Reading the interface of a minibinder against YaaA

The target is YaaA, a small S4 domain-containing protein from Bacillota. Its site combines a helix bearing exposed hydrophobic side chains with neighbouring loops rich in positive charge.

Target sequence: MNEVKISTEFIKLDSFLKWCGAASLGSEAKIYILDEMVKVNGEICTQRGKKIRQGDVVEFNGEKYKVI

Starting binder, 81 residues: SRAERVIRRLERELKSIVASAERAGLSPDELDAVWDVMVDRYRAAVKAVSSDSAKARLKAIILKEDSKIDRLKDAVRAAQQ

Here is the predicted structure of the unmutated complex.
């Protein structure tokens, strides 16, 4: 499990994918989300603007990212 | 063909959704919610076609229309500076 620190109250899912390094570009992040490749707390999430907060777990490409 | 009808319908629907969002003066959060509406329409269209080329065309349409949403979000944020 990878731990990813955010310094704000939340970060939107598409921004989080860039922040954690899963996507290099916002366009890539949206494609991954659209293709149902991203889970938030164990459930597929297609909401690019989903607010991700400390304690959430994002999963992409077999990797889990715990937000701290 | 059926695939062409599905593709044309999605393009019309998404263009209409984006035009309405522009006229409504939506916040960045509300503009992100427009994505959810567009995704619902996109997923319905994907289920209605069978070829990978038709599916690729549908994906290109939603991504193109969403780039307009991104530009609207940028404009709203710039106006708030």
């Amino acid at each position: 499990m990878n731990e990813v620190k955010i310094s704000t109250e939340f970060i939107k899912l598409d921004s989080f994918l860039k922040w954690c390094g899963a996507a290099s570009l916002g366009s890539e992040a949206k494609i991954y989300i659209l293709d149902e490749m991203v889970k938030v707390n164990g459930e597929i999430c297609t909401q690019r603007g989903k607010k991700i907060r400390q304690g959430d777990v994002v999963e992409f490409n077999g990797e889990k990212y715990k937000v701290i | 063909s059926r695939a062409e009808r599905v593709i044309r319908r999605l393009e019309r629907e998404l263009k209409s959704i984006v035009a309405s969002a522009e006229r409504a003066g939506l916040s960045p959060d509300e503009l992100d919610a427009v994505w959810d509406v567009m995704v619902d329409r996109y997923r319905a269209a994907v289920k209605a076609v069978s070829s990978d080329s038709a599916k690729a065309r549908l994906k290109a349409i939603i991504l193109k229309e969403d780039s307009k949403i991104d530009r609207l979000k940028d404009a709203v944020r710039a106006a708030q500076q």

All structures and binding effects here are model predictions, and experiments might show something different.

The binder engages through its second and third helices. Its W35, V39, Y42, K59, I62 and L63 gather around target L34. Binder D29, D32, D66 and D70 form salt bridges with the target's basic K12, K30, R48 and K51, while binder R43 and K59 pair with target E36 and D35, respectively. Each mutant is made from, and compared with, the best design so far, called the incumbent. All mutations are in the binder.

With D29→Y/K73→E, predicted affinity for the target falls sharply. D29, on helix 2, bridges target K12 and K51, whereas the neutral tyrosine only rests against K51. On helix 3, E73 trades an unfavourable proximity to target R48 for a salt bridge with target K12, which apparently cannot compensate.

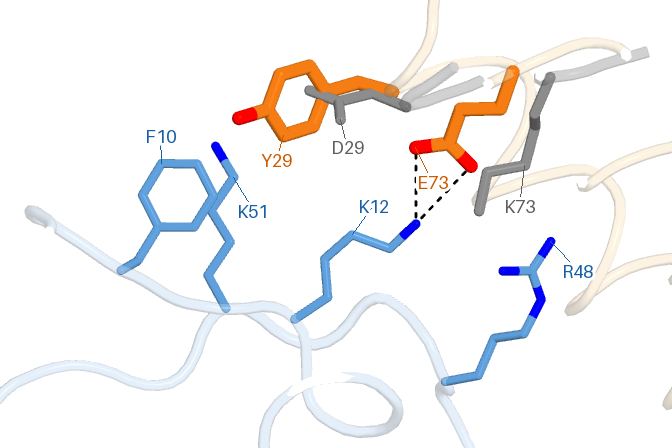
D29→Y/K73→E near target F10, K12, R48 and K51, with old side chains gray, new ones orange and target residues blue. Throughout, dashed lines are the polar contacts of just the one model drawn; the description keeps to bonds found in a majority of the models.

Carrying D29→E/R43→I, the binder is expected to attach much less firmly. Glutamate keeps the charge but is longer, and it only grazes target K12, with both bridges gone. Isoleucine cannot replace the bridge from R43 to target E36. Either loss could explain the drop.

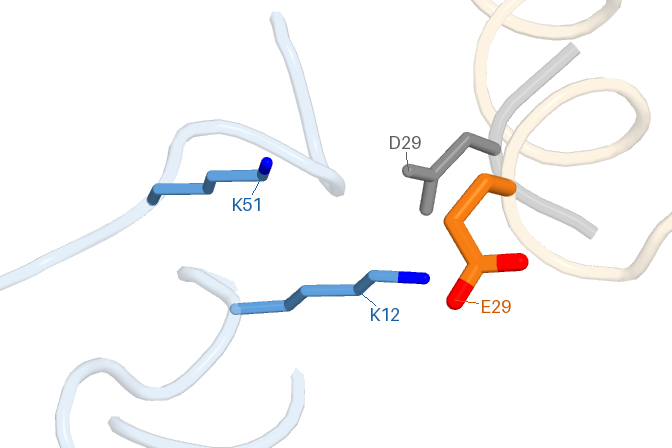
D29→E beside target K12 and K51.

According to the prediction, P28→L/W35→A makes the binder far worse at holding the target. P28 only brushes target K12, but W35 lies against target K30, L34 and R48 and hydrogen-bonds to the backbone of target T46. The mutant cannot be placed reliably, and removing that large ring is the likelier cause.

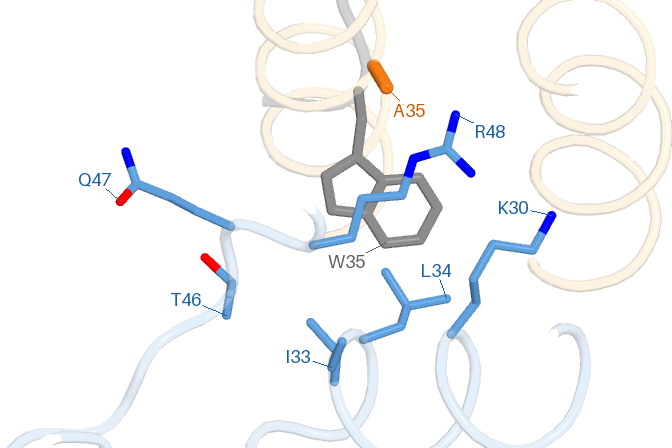
W35→A laid onto the incumbent's pose, with target K30, I33, L34 and T46 to R48.

Under I62→P/K73→I, computed affinity moves steeply downward. I62 touches target L34 from within helix 3, where proline would break the backbone hydrogen bonding. That may outweigh removing the positive charge of K73 near target R48, though the binding geometry is too uncertain to tell.

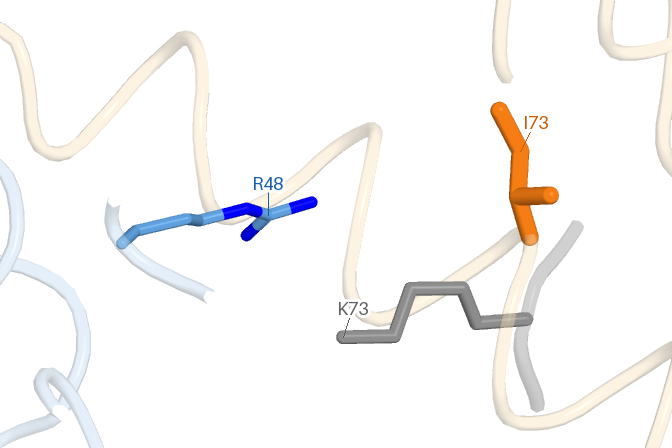
K73→I laid onto the incumbent's pose, near target R48.

With E13→L/W35→K, modelled affinity falls a long way, and no dependable arrangement emerges. E13, on helix 1, has no lasting contact with the target. Suspicion again rests on position 35, where lysine would replace a broad ring with a positive charge beside target K30 and R48.

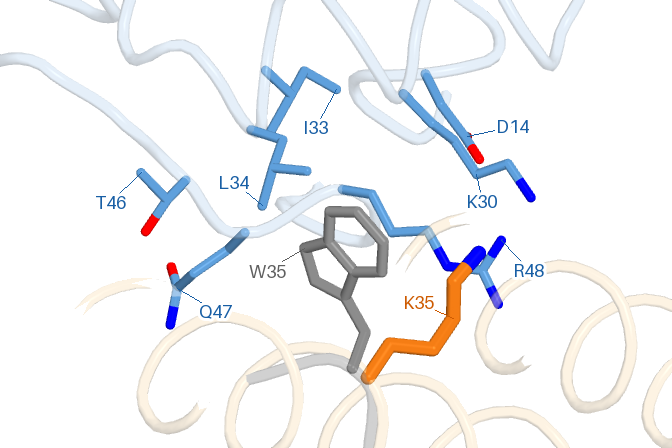
W35→K laid onto the incumbent's pose, among target residues including K30, L34, T46 and R48.

Carrying D36→N/Y42→H, the binder is predicted to attach more firmly, and this mutant becomes the incumbent. Both helix 2 positions keep their partners, with N36 against target Q47 and H42 against target L34. A neutral amide may suit the glutamine better, or a smaller ring may fit more easily, but the contacts do not explain the gain.

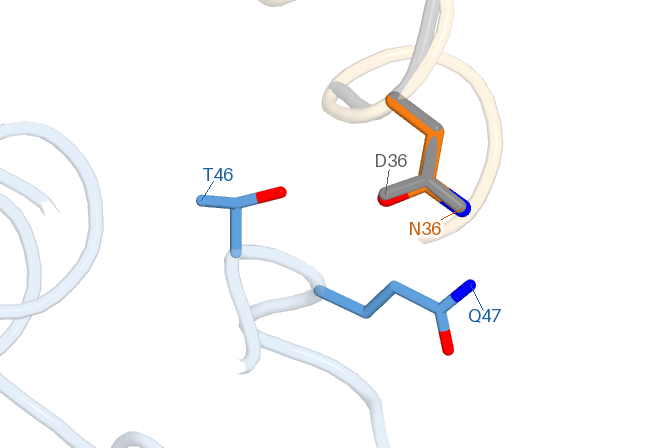
D36→N beside target T46 and Q47.

The prediction is that V39→N/R43→E leaves the binder much worse at holding the target, with no clear docking position. Asparagine puts a polar group where valine covers target L34. Glutamate would face the like charge of target E36, the former partner of R43. Both are plausible penalties.

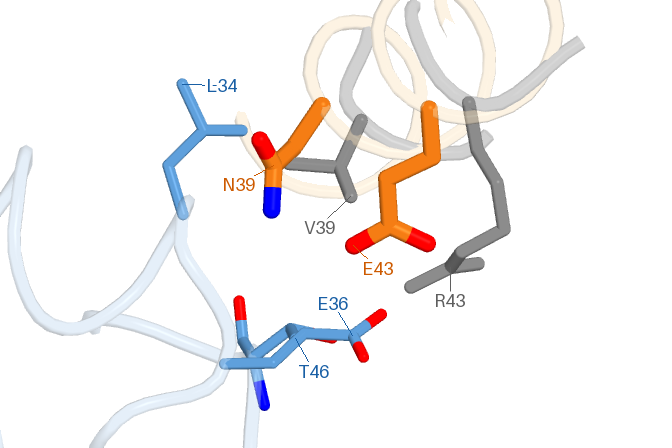
V39→N/R43→E laid onto the incumbent's pose, with target L34, E36 and T46.

Under K59→E/L63→F, expected affinity moves far downward. On helix 3, K59 bridges target D35 and L63 sits against target I31. The charge reversal could repel D35 and the bulkier ring could crowd I31, but the modelled complex is too unsure to show either.

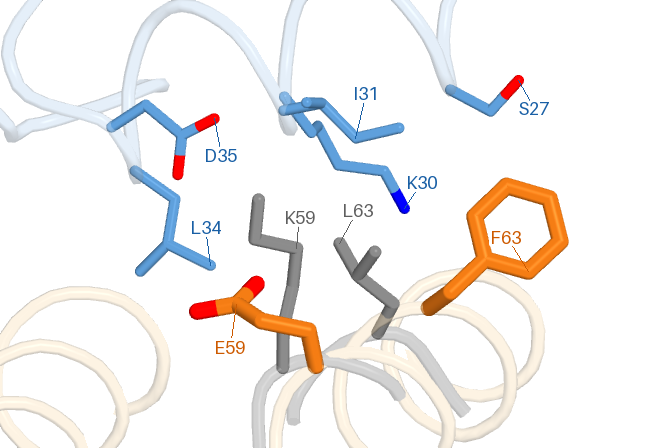
K59→E/L63→F laid onto the incumbent's pose, with target S27, K30, I31, L34 and D35.

With K59→N/D70→Q, predicted affinity drops heavily. N59 leans on target I31 instead of bridging target D35, and Q70 scarcely reaches target R48, giving up the aspartate's bridges to it and to target K30. Farther away, binder D29 and D32 lose contacts with target K12, suggesting that neutralising these charges shifts the whole binder.

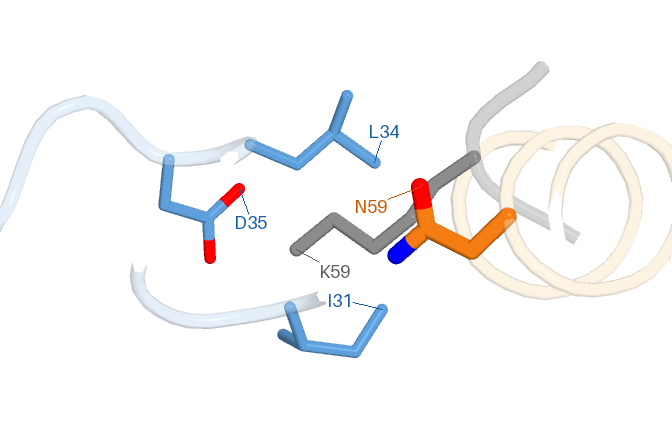
K59→N near target I31, L34 and D35.

Carrying W35→F/H42→L, the modelled binder attaches far less firmly. Phenylalanine still meets target L34 and R48, but loses target K30 and Q47 and has no ring NH to donate to the T46 backbone. L42 hardly reaches target L34, and binder V39 loses it, although binder L63 gains it. Aromatic character alone seems insufficient at position 35.

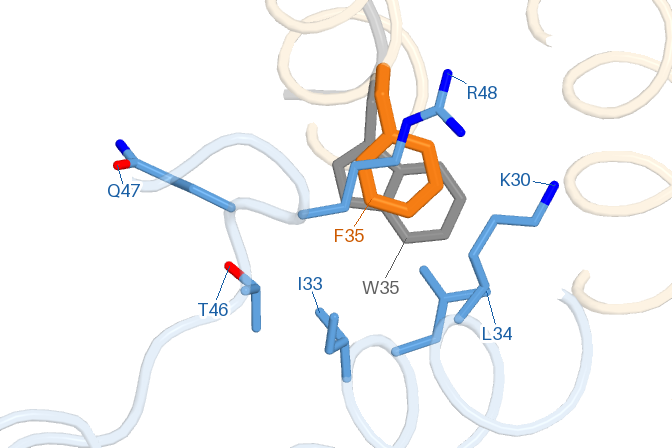
W35→F among target K30, I33, L34 and T46 to R48.

According to the prediction, I69→V/D70→T greatly weakens the binder's hold, leaving its placement unresolved. I69 makes only a glancing contact with target R48. The likelier cost is at position 70, where threonine, like glutamine, lacks the charge to bridge target K30 and R48.

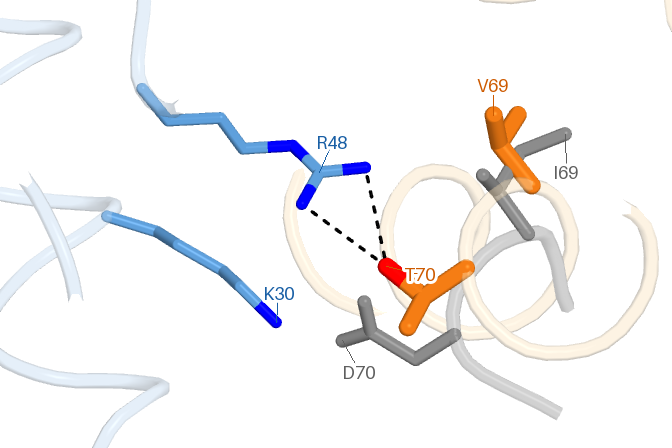
I69→V/D70→T near target K30 and R48.

Under K59→R/L63→H, computed affinity moves sharply downward, without a trustworthy bound structure. Arginine keeps the charge that pairs with target D35 but changes its shape and reach. Histidine brings a polar ring to the hydrophobic contact with target I31. Their effects cannot be separated.

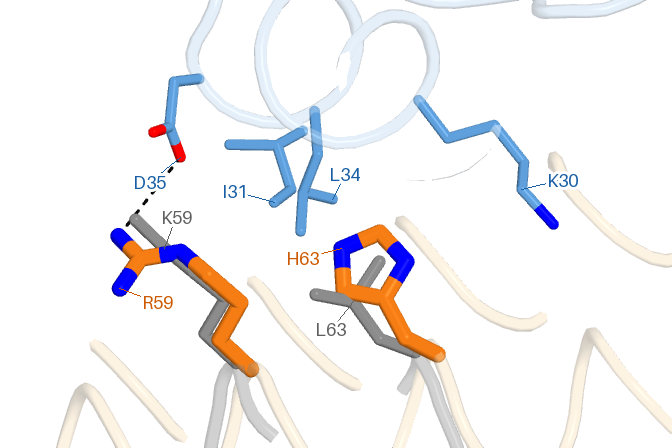
K59→R/L63→H near target K30, I31, L34 and D35.

With R43→H/D66→Q, expected affinity falls greatly, and the binder finds no convincing position. Histidine is shorter than arginine and mostly neutral, making it a poor partner for target E36. Glutamine removes the charge with which D66 bridges target K30 and R48, so both helices probably lose an anchor.

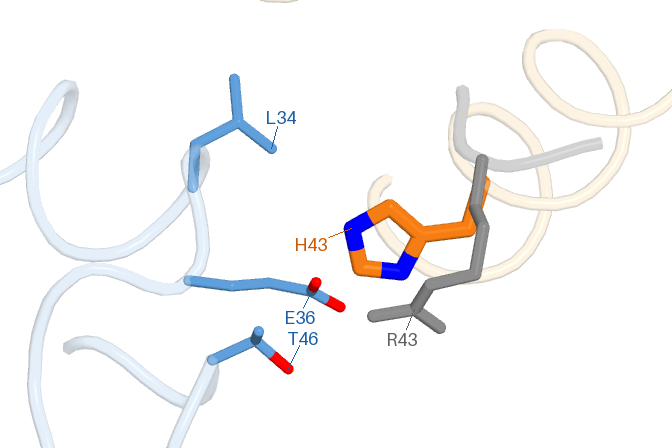
R43→H laid onto the incumbent's pose, with target L34, E36 and T46.

Carrying I62→V/R77→E, the binder is predicted to attach more firmly, and this becomes the incumbent, retaining N36 and H42. The smaller V62 still touches target L34, and binder K59 now touches it too. R77 puts a positive charge near target K12, whereas E77 makes no persistent contact. Relieved repulsion or a closer fit could each contribute.

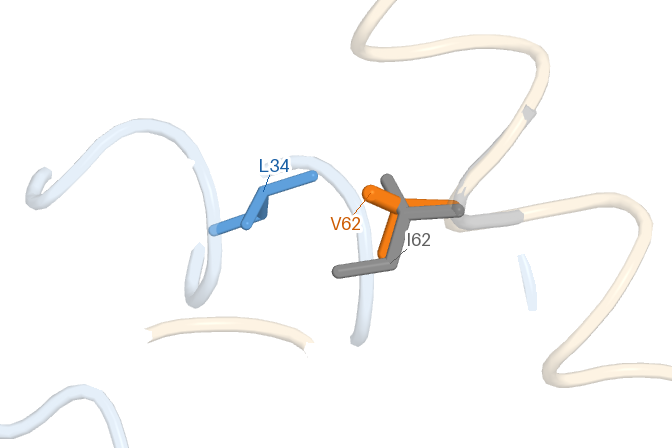
I62→V against target L34.

In the prediction, L31→S/K73→R makes the binder worse at holding the target. Binder L31 only skims target R48, while serine hydrogen-bonds to it. R73 gains a bridge to target D14 but sits near the like charges of both target K12 and R48. Binder D29 also loses target K51, and binder W35 loses target Q47, so the new bonds appear to cost more than they bring.

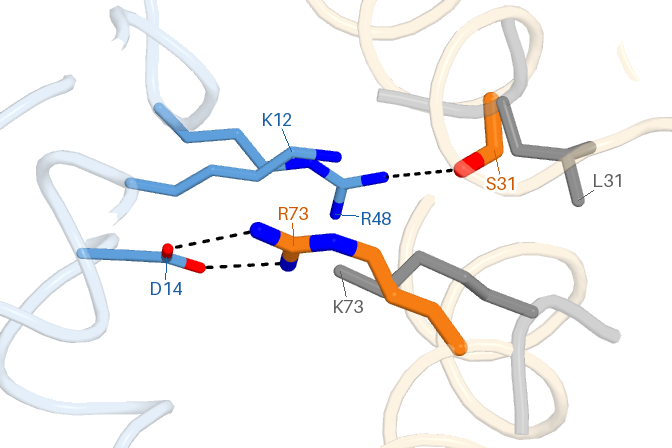
L31→S/K73→R near target K12, D14 and R48.

Under L31→A/N36→S, modelled affinity moves well downward, a large loss. A31 gains a backbone hydrogen bond with target R48, but the short S36 retains little of the contact with target Q47. Binder D29 and W35 again lose target K51 and Q47, respectively, hinting that shrinking residue 31 disturbs how helix 2 sits.

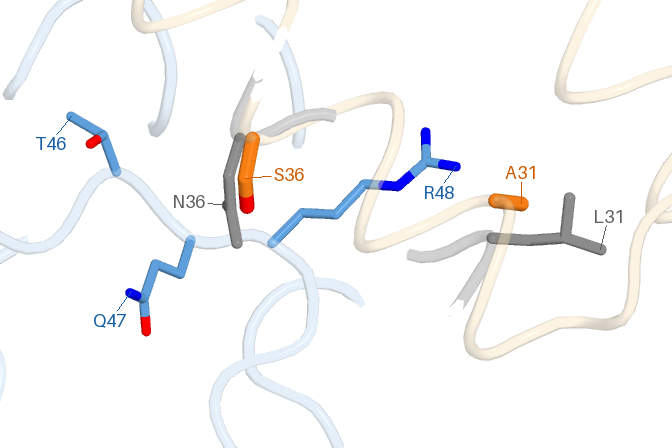
L31→A/N36→S beside target T46, Q47 and R48.

With R43→P/D66→N, predicted affinity falls steeply, and the complex has no well-defined arrangement. Proline removes the partner of target E36 and may kink helix 2. Asparagine has the size of D66 without its charge for target K30 and R48.

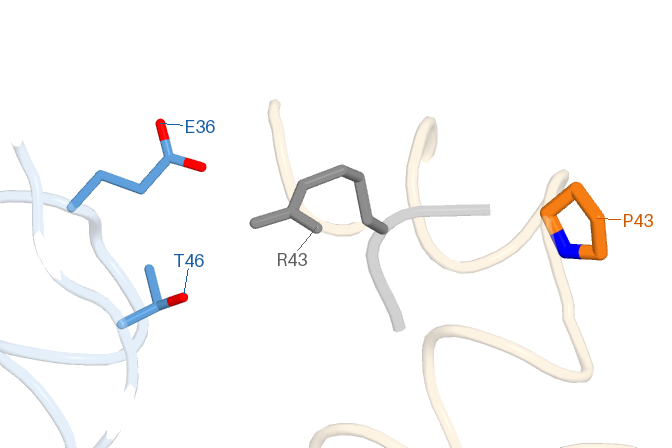
R43→P laid onto the incumbent's pose, with target E36 and T46.

The best design overall carries D36→N/Y42→H/I62→V/R77→E. It is predicted to bind far better than the starting binder, with a confidently modelled interface.

Final sequence: SRAERVIRRLERELKSIVASAERAGLSPDELDAVWNVMVDRHRAAVKAVSSDSAKARLKAIVLKEDSKIDRLKDAVEAAQQ

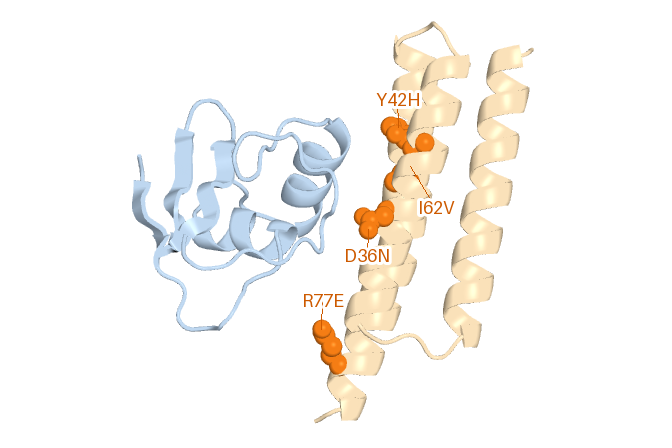
The final complex, with the target pale blue, the binder pale orange and the side chains that differ from the start as orange spheres.

Because mutations come in pairs, the preferences of single positions remain inferences. The predictions favor tryptophan at binder position 35, for both its broad surface and its hydrogen bond to the target backbone. Around it they favor binder V39, H42 and V62 against target L34, leucine at 63 against target I31, and asparagine at 36 against target Q47.

They also favor matched charges around this core: aspartates at binder positions 29, 32 (never varied), 66 and 70 for the target's basic residues, R43 for target E36, and K59 for target D35. The best design has no positive charge at binder position 77, near target K12. The things to avoid are replacing W35, neutralising or reversing a bridging charge, shrinking binder L31, placing proline within the binding helices, and assuming that a longer or bulkier side chain of the same charge will serve equally well.